The target is the ABC-type transport auxiliary lipoprotein component domain-containing protein from Verrucomicrobiota; the sequence shown may be one domain of it.

Target sequence: MNRLPASRAASLLAVALTAAGCASYQLGPVNPAIPAGQAVEVGLFQNATPLPGLAESVNASIRRELQRDGTFALATADDGDVLLTGSIDTYRRSPVSFQPRDILTVRDFEVELITRVRAAEKATGQVLLDRELTGRTTVRLGGDLASAERQALPLLANDLAKQAVALLAEGGW

The binder is a 70-residue minibinder, and its starting sequence is the first reference: SSELEEELRELKETLKVLVEALQGYGATILYLKRTGGPEEAIRIVDRLWNRTWDMILEYERMIREVKARM

Co-folded model of the target and the binder:
Amino acid sequence: MNRLPASRAASLLAVALTAAGCASYQLGPVNPAIPAGQAVEVGLFQNATPLPGLAESVNASIRRELQRDGTFALATADDGDVLLTGSIDTYRRSPVSFQPRDILTVRDFEVELITRVRAAEKATGQVLLDRELTGRTTVRLGGDLASAERQALPLLANDLAKQAVALLAEGGW
Amino acid sequence: SSELEEELRELKETLKVLVEALQGYGATILYLKRTGGPEEAIRIVDRLWNRTWDMILEYERMIREVKARM
Repeated sequence: MNRLPASRAASLLAVALTAAGCASYQLGPVNPAIPAGQAVEVGLFQNATPLPGLAESVNASIRRELQRDGTFALATADDGDVLLTGSIDTYRRSPVSFQPRDILTVRDFEVELITRVRAAEKATGQVLLDRELTGRTTVRLGGDLASAERQALPLLANDLAKQAVALLAEGGW
Repeated sequence: SSELEEELRELKETLKVLVEALQGYGATILYLKRTGGPEEAIRIVDRLWNRTWDMILEYERMIREVKARM
């Protein structure tokens, strides 16, 4: 008659599984290093690639994404609480697909932008974040290659910006 | 001038050859990646693909410069 422990063990297991499910739903950053509402100043992004205009595109995209995301304020002068800088180190291209019904004709290429991103507290110089990010997009070959690459720049910059701002906002550092 | 028109024609002819080479290298890269080809072969063709790409950009720029003088 001592089989009651088995049914209680099953009940405890079901409760444990429920609790595990609730525990896996974590609210935002557990240990935020950058309080919400702090002003982020977007500083210099060094461009070590042969593509002109990347620094300007990345800077503009990060500023736009900060405003869209809303976790932080965008500093408009040299008065931010956090200075965000970076180095655009590598631009990489690779083919990724063929034209339909023509395996001798590449249709799409992927471009990658490998960028080191650093956030530091301005008052102290303390580095809060130092990560390598890879922006990616796929571009269709059409028209000339210079036009295709120019069209890729804002897409790459946008992808990098989303990753950078998400990383700042979500913590995990 | 007819000198500029001839220069433009020669640049476009070379560009066409480079674009064909780019397509060949790109197709080769994708084939090797799909079939598990040697990493060294992929690296070599990737280098050729990227160099050809850069040459195309240079020829496209030269073509724009010649057109601007016409």

Both the structures and the outcomes described here are computed by a prediction model, not measured, and real binding may differ.

## L to N at position 30

How does the variant with L to N at position 30 compare with the reference in its affinity for the target? It is predicted to fall short. In the reference, the binder's L30, on the first helix, rests against the target's P95, V96, S97 and F98. With N30 the model finds no placement it trusts, so no new contacts can be read. A likely reason is polarity: N gives up the greasy surface that L offered to P95, V96 and F98. The starting design stays the reference.

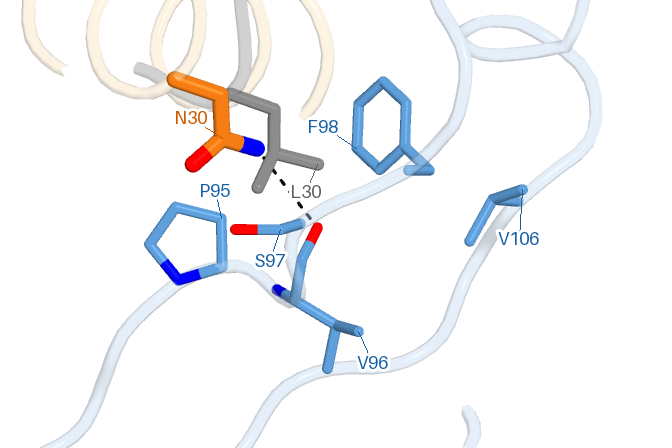
Close-up of L30N, with the old side chain in gray, the new one in orange and the target's P95, V96, S97, F98 and V106 in blue. Dashes in these pictures mark polar contacts in a single prediction; only those that persist from model to model count as bonds in the text.

## I to N at position 29, N to D at position 50

Will these two swaps together let the binder engage the target more strongly? No, less strongly, by the model's estimate. I29, on the first helix, sits against the target's P95, while N50, on the second, hydrogen-bonds to the target's R93. Neither new residue gets a dependable position. D50 would bring a negative charge near the positive R93, which sounds helpful, so the loss of greasy contact at position 29 is perhaps the likelier cost. The two are not tested apart, and the reference is unchanged.

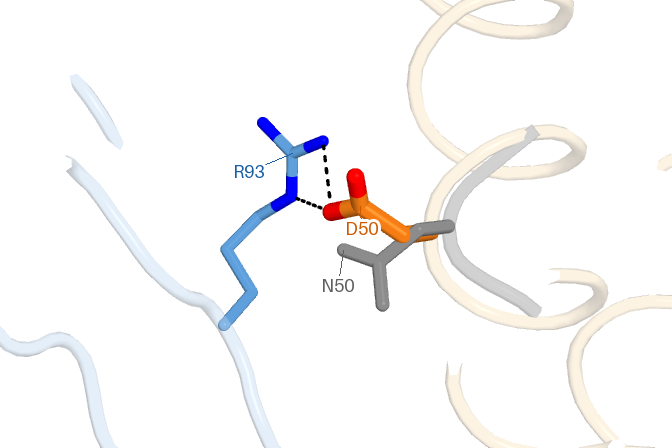
Close-up of N50D beside the target's R93.

## L to H at position 30, L to P at position 57

Now take H at position 30 and P at position 57. Worth it? Probably not; binding is predicted to fall a long way. L30 covers the stretch from P95 to F98 on the target, and L57, on the second helix, covers L145 and A146. The variant's own pose is too uncertain to show what replaces those contacts. P fits poorly inside a helix, which may account for much of the damage, though the pair cannot be separated. The starting design remains the reference.

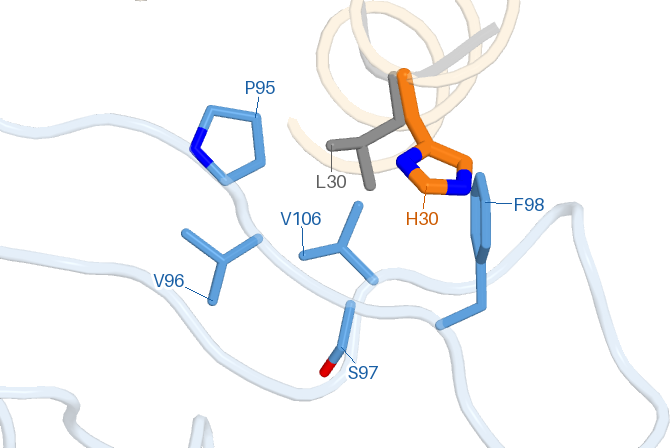
Close-up of L30H, laid onto the earlier design's pose, near the target's P95, V96, S97, F98 and V106.

## L to F at position 57, E to Q at position 60

Is the variant with F57 and Q60 a tighter or a looser binder of the target? Looser, the model expects. L57 lies on the target's L145 and A146. One turn along the same helix, E60 touches D144 and L145, and its side chain hydrogen-bonds to the backbone of L145 and A146, even though D144 carries the same negative charge. Q60 would remove that clash of charges, so the drop is not obvious. Perhaps the bulkier F57 fits badly, but the new pose is too unsure to tell. The reference does not move.

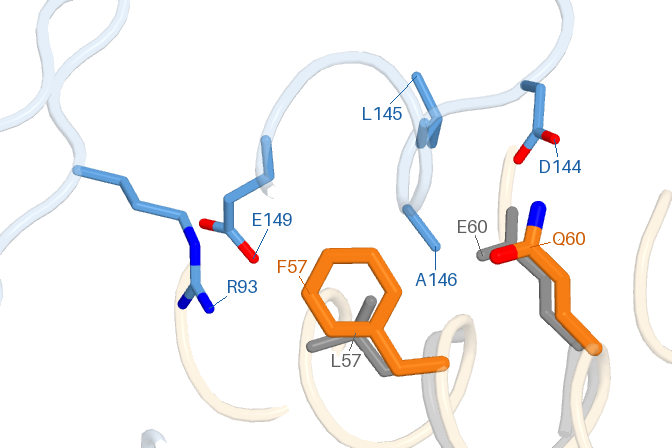
Close-up of L57F and E60Q near the target's R93, D144, L145, A146 and E149.

## Q to A at position 23

What is the binding consequence of Q to A at position 23? Improvement, and a large one in the prediction. The reference's Q23, on the first helix, touches the target's T105 and V106 and hydrogen-bonds through its side chain to the backbone of V106. A23 loses that side-chain bond, but its own backbone now bonds to the backbone of V106, and it touches T105 and R107. Nearby, A27 gains T105 and V106, and L30 trades F98 for V106. W53 lets go of L141. The smaller side chain may allow the helix to settle closer. A23 is carried forward in the new reference.

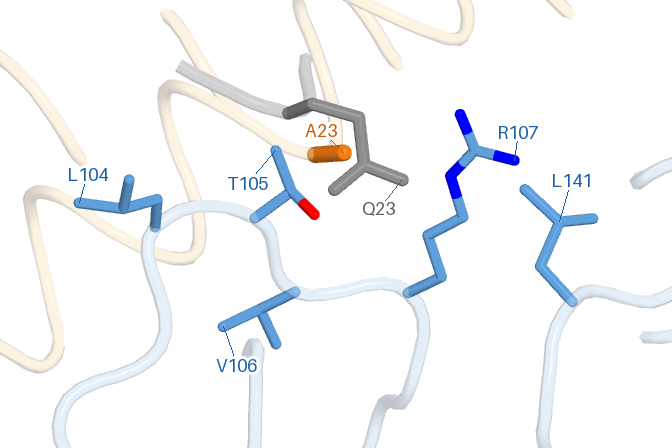
Close-up of Q23A near the target's L104, T105, V106, R107 and L141.

## V to I at position 19, E to I at position 60

How do I19 and I60 together change affinity for the target? They probably lower it, and by a lot. V19, on the first helix, only grazes the target's L141, whereas E60 holds the backbone of L145 and A146 with hydrogen bonds. The variant's placement is not reliable enough to give new contacts. Still, the side chain of I cannot form hydrogen bonds, so I60 probably gives up more than it gains by losing the charge near D144. Position 19 may contribute too. The reference keeps V19 and E60.

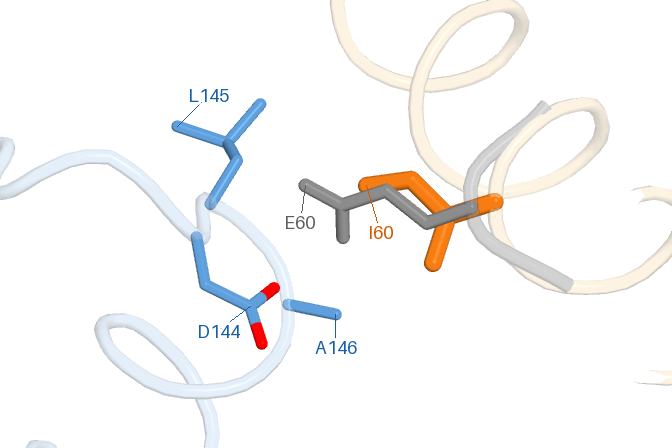
Close-up of E60I near the target's D144, L145 and A146.

## V to K at position 19, A to Q at position 23

How does a variant with K19 and Q23 measure up to the reference in affinity? It is predicted to fall far short. Q23 simply undoes the earlier swap: its side chain bonds to the backbone of V106 again, A27 loses T105 and V106, and L30 goes back from V106 to F98. K19 moves from the edge of L141 to the edge of G143. Since the return of Q could explain the fall by itself, this pair says little about K19. The reference stands.

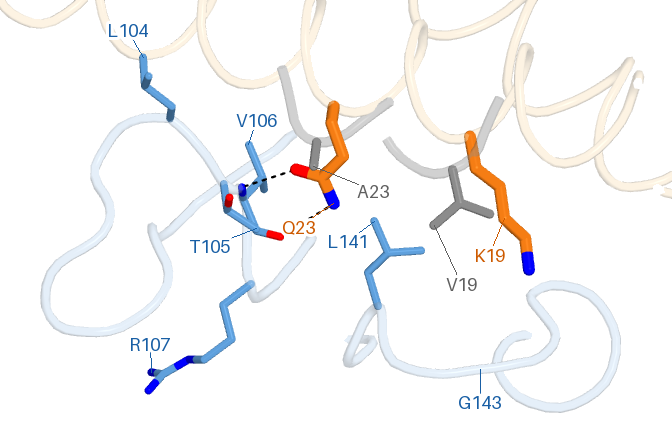
Close-up of A23Q and V19K near the target's L104, T105, V106, R107, L141 and G143.

## L to N at positions 15 and 30

Will N at both of these first-helix positions help the binder hold the target more strongly? No, much less strongly, according to the prediction. L15 has no steady contact with the target, so the interface cannot say what its loss does. L30 now lies against P95, V96, S97 and V106, a largely greasy patch, and N offers it a polar side chain instead. The model commits to no pose for the pair, and the reference is kept.

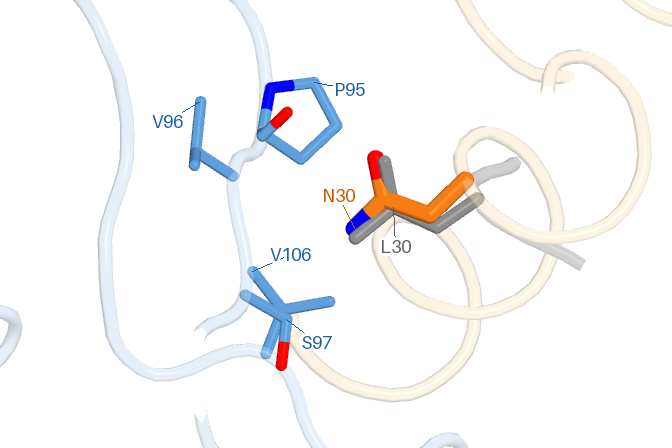
Close-up of L30N near the target's P95, V96, S97 and V106.

## V to K at position 19

K at position 19, this time alone: worth it? Probably not; a large loss of binding is predicted. V19 meets the target's L141 only lightly, yet the swap is felt further along the helix. A23 loses its backbone bond to V106, and A27 leaves T105 and V106 for F98. N50 does gain a hydrogen bond to the backbone of R93, but that does not rescue the variant. A charged K is probably a poor neighbor for the greasy L141. V19 stays in the reference.

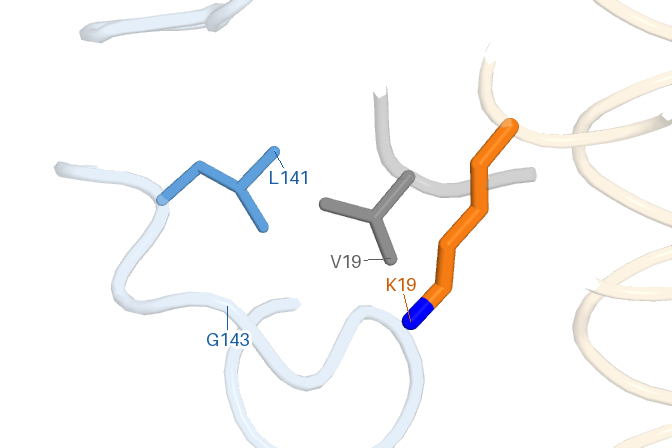
Close-up of V19K near the target's L141 and G143.

## L to E at position 22, L to F at position 57

Does putting E at position 22 and F at position 57 make a tighter binder or a looser one? Looser, by a wide margin in the model. L22, on the first helix, lightly meets the target's V106 and L141, while L57 covers L145 and A146. No confident arrangement emerges for either newcomer. A negative charge facing two greasy residues is a plausible fault, but F57 was also present in an earlier variant that lost ground, so the blame stays shared. Nothing is carried forward.

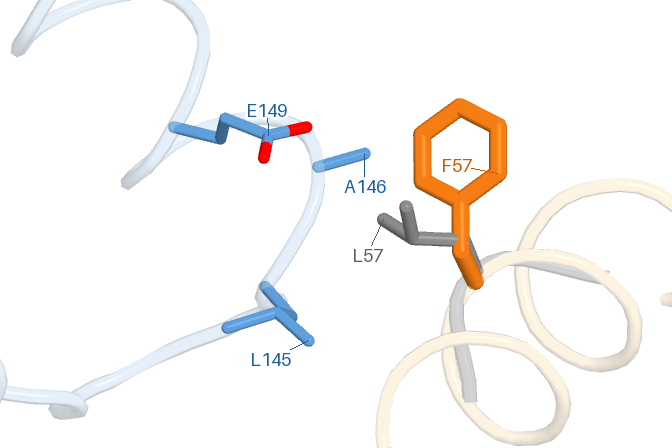
Close-up of L57F, laid onto the earlier design's pose, near the target's L145, A146 and E149.

## L to N at position 30, now beside A23

The first swap returns on the newer reference. Its consequence for binding? Decline, and a steep one as predicted. L30 has P95, V96, S97 and V106 to rest on, and once more N30 receives no pose the model trusts. The simplest reading is the earlier one: with the rest of this interface unchanged, a polar N does not replace the greasy cover of L. The reference keeps L30.

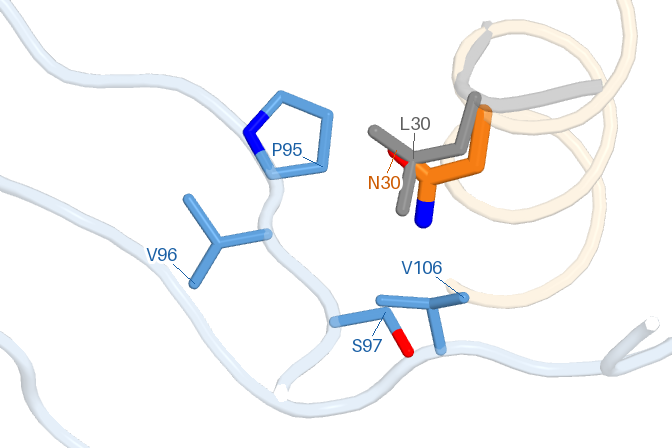
Close-up of L30N, laid onto the earlier design's pose, near the target's P95, V96, S97 and V106.

## E to D at position 60

How does E to D at position 60 change affinity for the target? It probably lowers it greatly. The charge is the same and only the length differs. E60 reaches the backbone of L145 and A146 with its hydrogen bonds and touches D144 and L145. D60 keeps only the awkward nearness to D144, like charge against like. The shorter side chain probably cannot reach what made that position worthwhile. E60 stays.

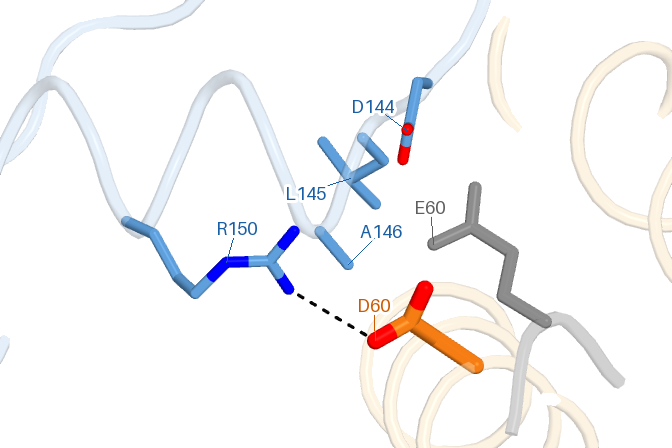
Close-up of E60D near the target's D144, L145, A146 and R150.

## A to Q at position 23, G to A at position 37

How does the variant with Q23 and A37 compare with the reference? It should bind far less well, the model says. G37 lies in the loop between the helices and has no steady contact with the target, before or after. Q23 only skims L104 and T105, without the bond to V106. A27 again loses T105 and V106, and L30 swaps V106 for F98. The larger Q probably disturbs the fit here, though any effect of A37 is hidden. A23 is retained.

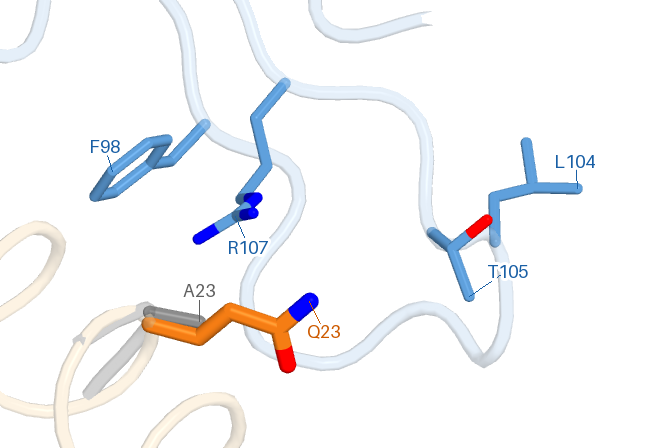
Close-up of A23Q, with the old binder laid onto the new pose, near the target's F98, L104, T105 and R107.

## A to Q at position 27, L to E at position 30

Would Q27 and E30 let the first helix grip the target more strongly? No, far less strongly in the prediction. A27 sits on T105 and V106; Q27 turns to I103 instead, touching it and hydrogen-bonding to its backbone. L30 covers P95, V96, S97 and V106, while E30 keeps only S97. A23 also loses its backbone bond to V106. A charged side chain is probably ill suited to the greasy part of that patch, though Q27 may share the fault. The reference is unchanged.

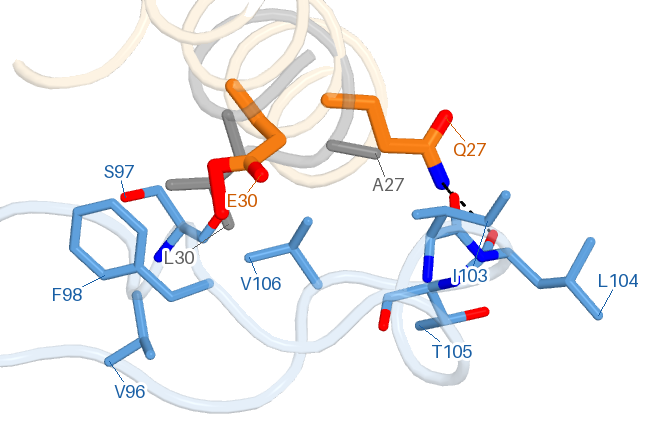
Close-up of L30E and A27Q near the target's V96, S97, F98, I103, L104, T105 and V106.

## R to K at position 34, D to Q at position 54

Are K34 and Q54 worth having? Probably not; binding is predicted to drop sharply. R34, near the end of the first helix, brushes the target's P100, and K34 loses even that. D54, on the second helix, forms a salt bridge with the target's R93, while Q54 merely skims it. Q has no charge to pair with R93, which is probably the greater loss, though the two swaps are not separated. Both original residues remain in the reference.

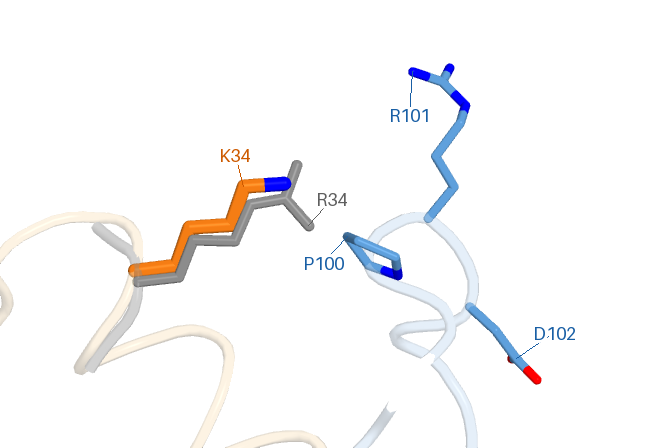
Close-up of R34K near the target's P100, R101 and D102.

## L to N at position 30, W to L at position 49

Put N at position 30 again, but now with L in place of W at position 49. Tighter or looser? Tighter, and by a large predicted margin. N30 touches P95 and S97, and its side chain hydrogen-bonds to the backbone of V96. W49, on the second helix, spreads over R93, S94, P95 and F109; L49 keeps only F109. Elsewhere V19 settles on L141, L22 reaches F109 and E20 forms a salt bridge with R107, while A27 loses V106 and N50 its bond to R93. The smaller L49 may give the helices room to shift. N30 was predicted to hurt without it, and L49 has not been tried alone, so the credit belongs to the pair. Both are carried forward.

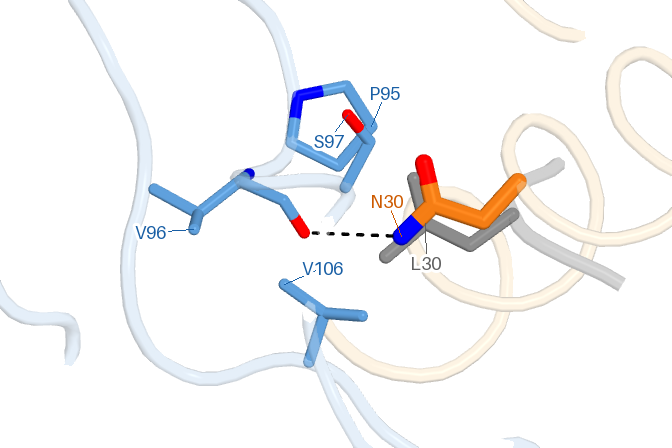
Close-up of L30N near the target's P95, V96, S97 and V106.

## N to L at position 30, W to F at position 53

What do L30 and F53 do to binding? Decline, a large one by prediction. L30 regains P95, V96, S97 and V106, but E20 loses its salt bridge with R107, and A23 loses both T105 and its backbone bond to V106. On the second helix, W53 touches R93, F109, V139, L145 and E149 and hydrogen-bonds to E149; F53 keeps only R93 and L145. F is smaller, and its side chain cannot make that bond, a likely part of the loss. N30 and W53 stay.

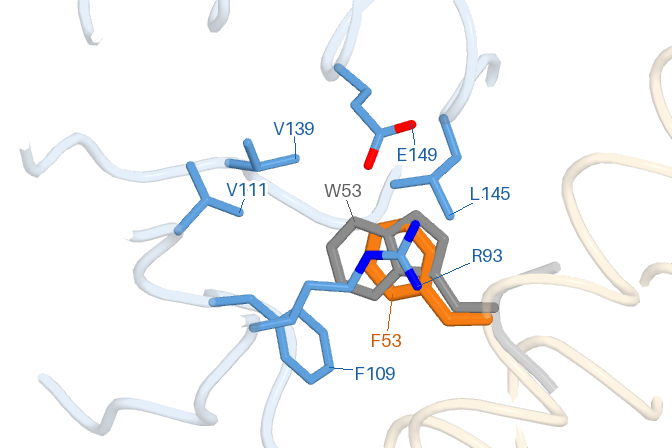
Close-up of W53F near the target's R93, F109, V111, V139, L145 and E149.

## L to M at position 57, R to Q at position 64

How do M57 and Q64, both on the second helix, change affinity? They probably lower it a great deal. M57 keeps A146 but loses L145. R64 lightly meets D144 and A146, and Q64 has no steady contact. N50 regains its hydrogen bond to R93, which is not enough to offset the rest. Losing a positive charge near the negative D144 may matter, but M57 could be equally responsible. The reference does not change.

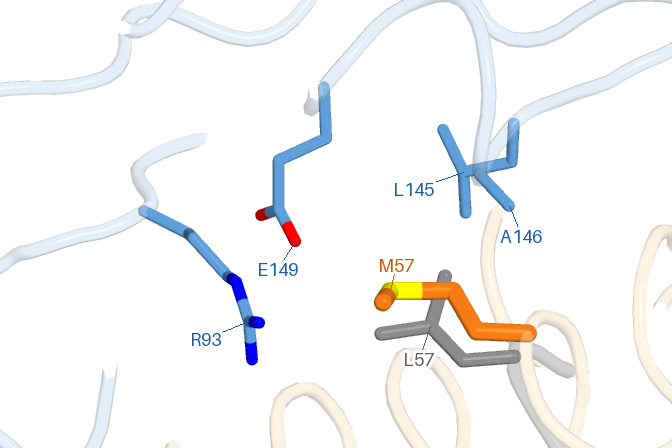
Close-up of L57M near the target's R93, L145, A146 and E149.

## The best design and what the target wants

The best design overall is therefore the one with A23, N30 and L49, predicted to bind far better than the start: SSELEEELRELKETLKVLVEALAGYGATINYLKRTGGPEEAIRIVDRLLNRTWDMILEYERMIREVKARM

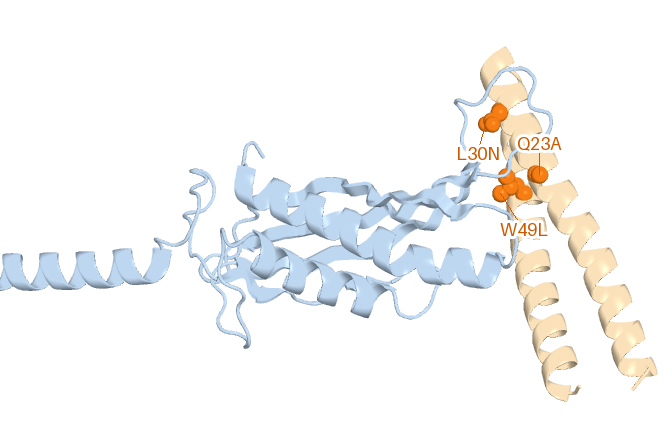
The whole final complex, with the target in pale blue, the binder in pale orange and the side chains that differ from the start as orange spheres.

On the first helix, the predictions favor a small residue at position 23, where A lets the backbone bond to V106; going back to Q accompanies a loss each time. Position 19 favors a greasy V beside L141, and K is predicted to hurt even alone. Greasy residues also suit position 22, against F109 and L141, and position 29, against P95, though the swaps there came with others. Position 30 depends on its surroundings: L serves beside W49, while N works only in the company of L49.

On the second helix, W53 spans R93, F109, V139, L145 and E149, and D54 answers the positive charge of R93. I56 and L57 cover L145, with L57 also on A146. Every replacement tried at 53, 54 or 57 came with a second swap, so keeping these residues is sensible rather than proven. E60 has firmer support: D alone is predicted to be much worse, so the position seems to need both the reach and the hydrogen bonds of E, despite D144 nearby.

What to avoid, then, is charge against the greasy patches, bulk at position 23 and a shortened side chain at position 60.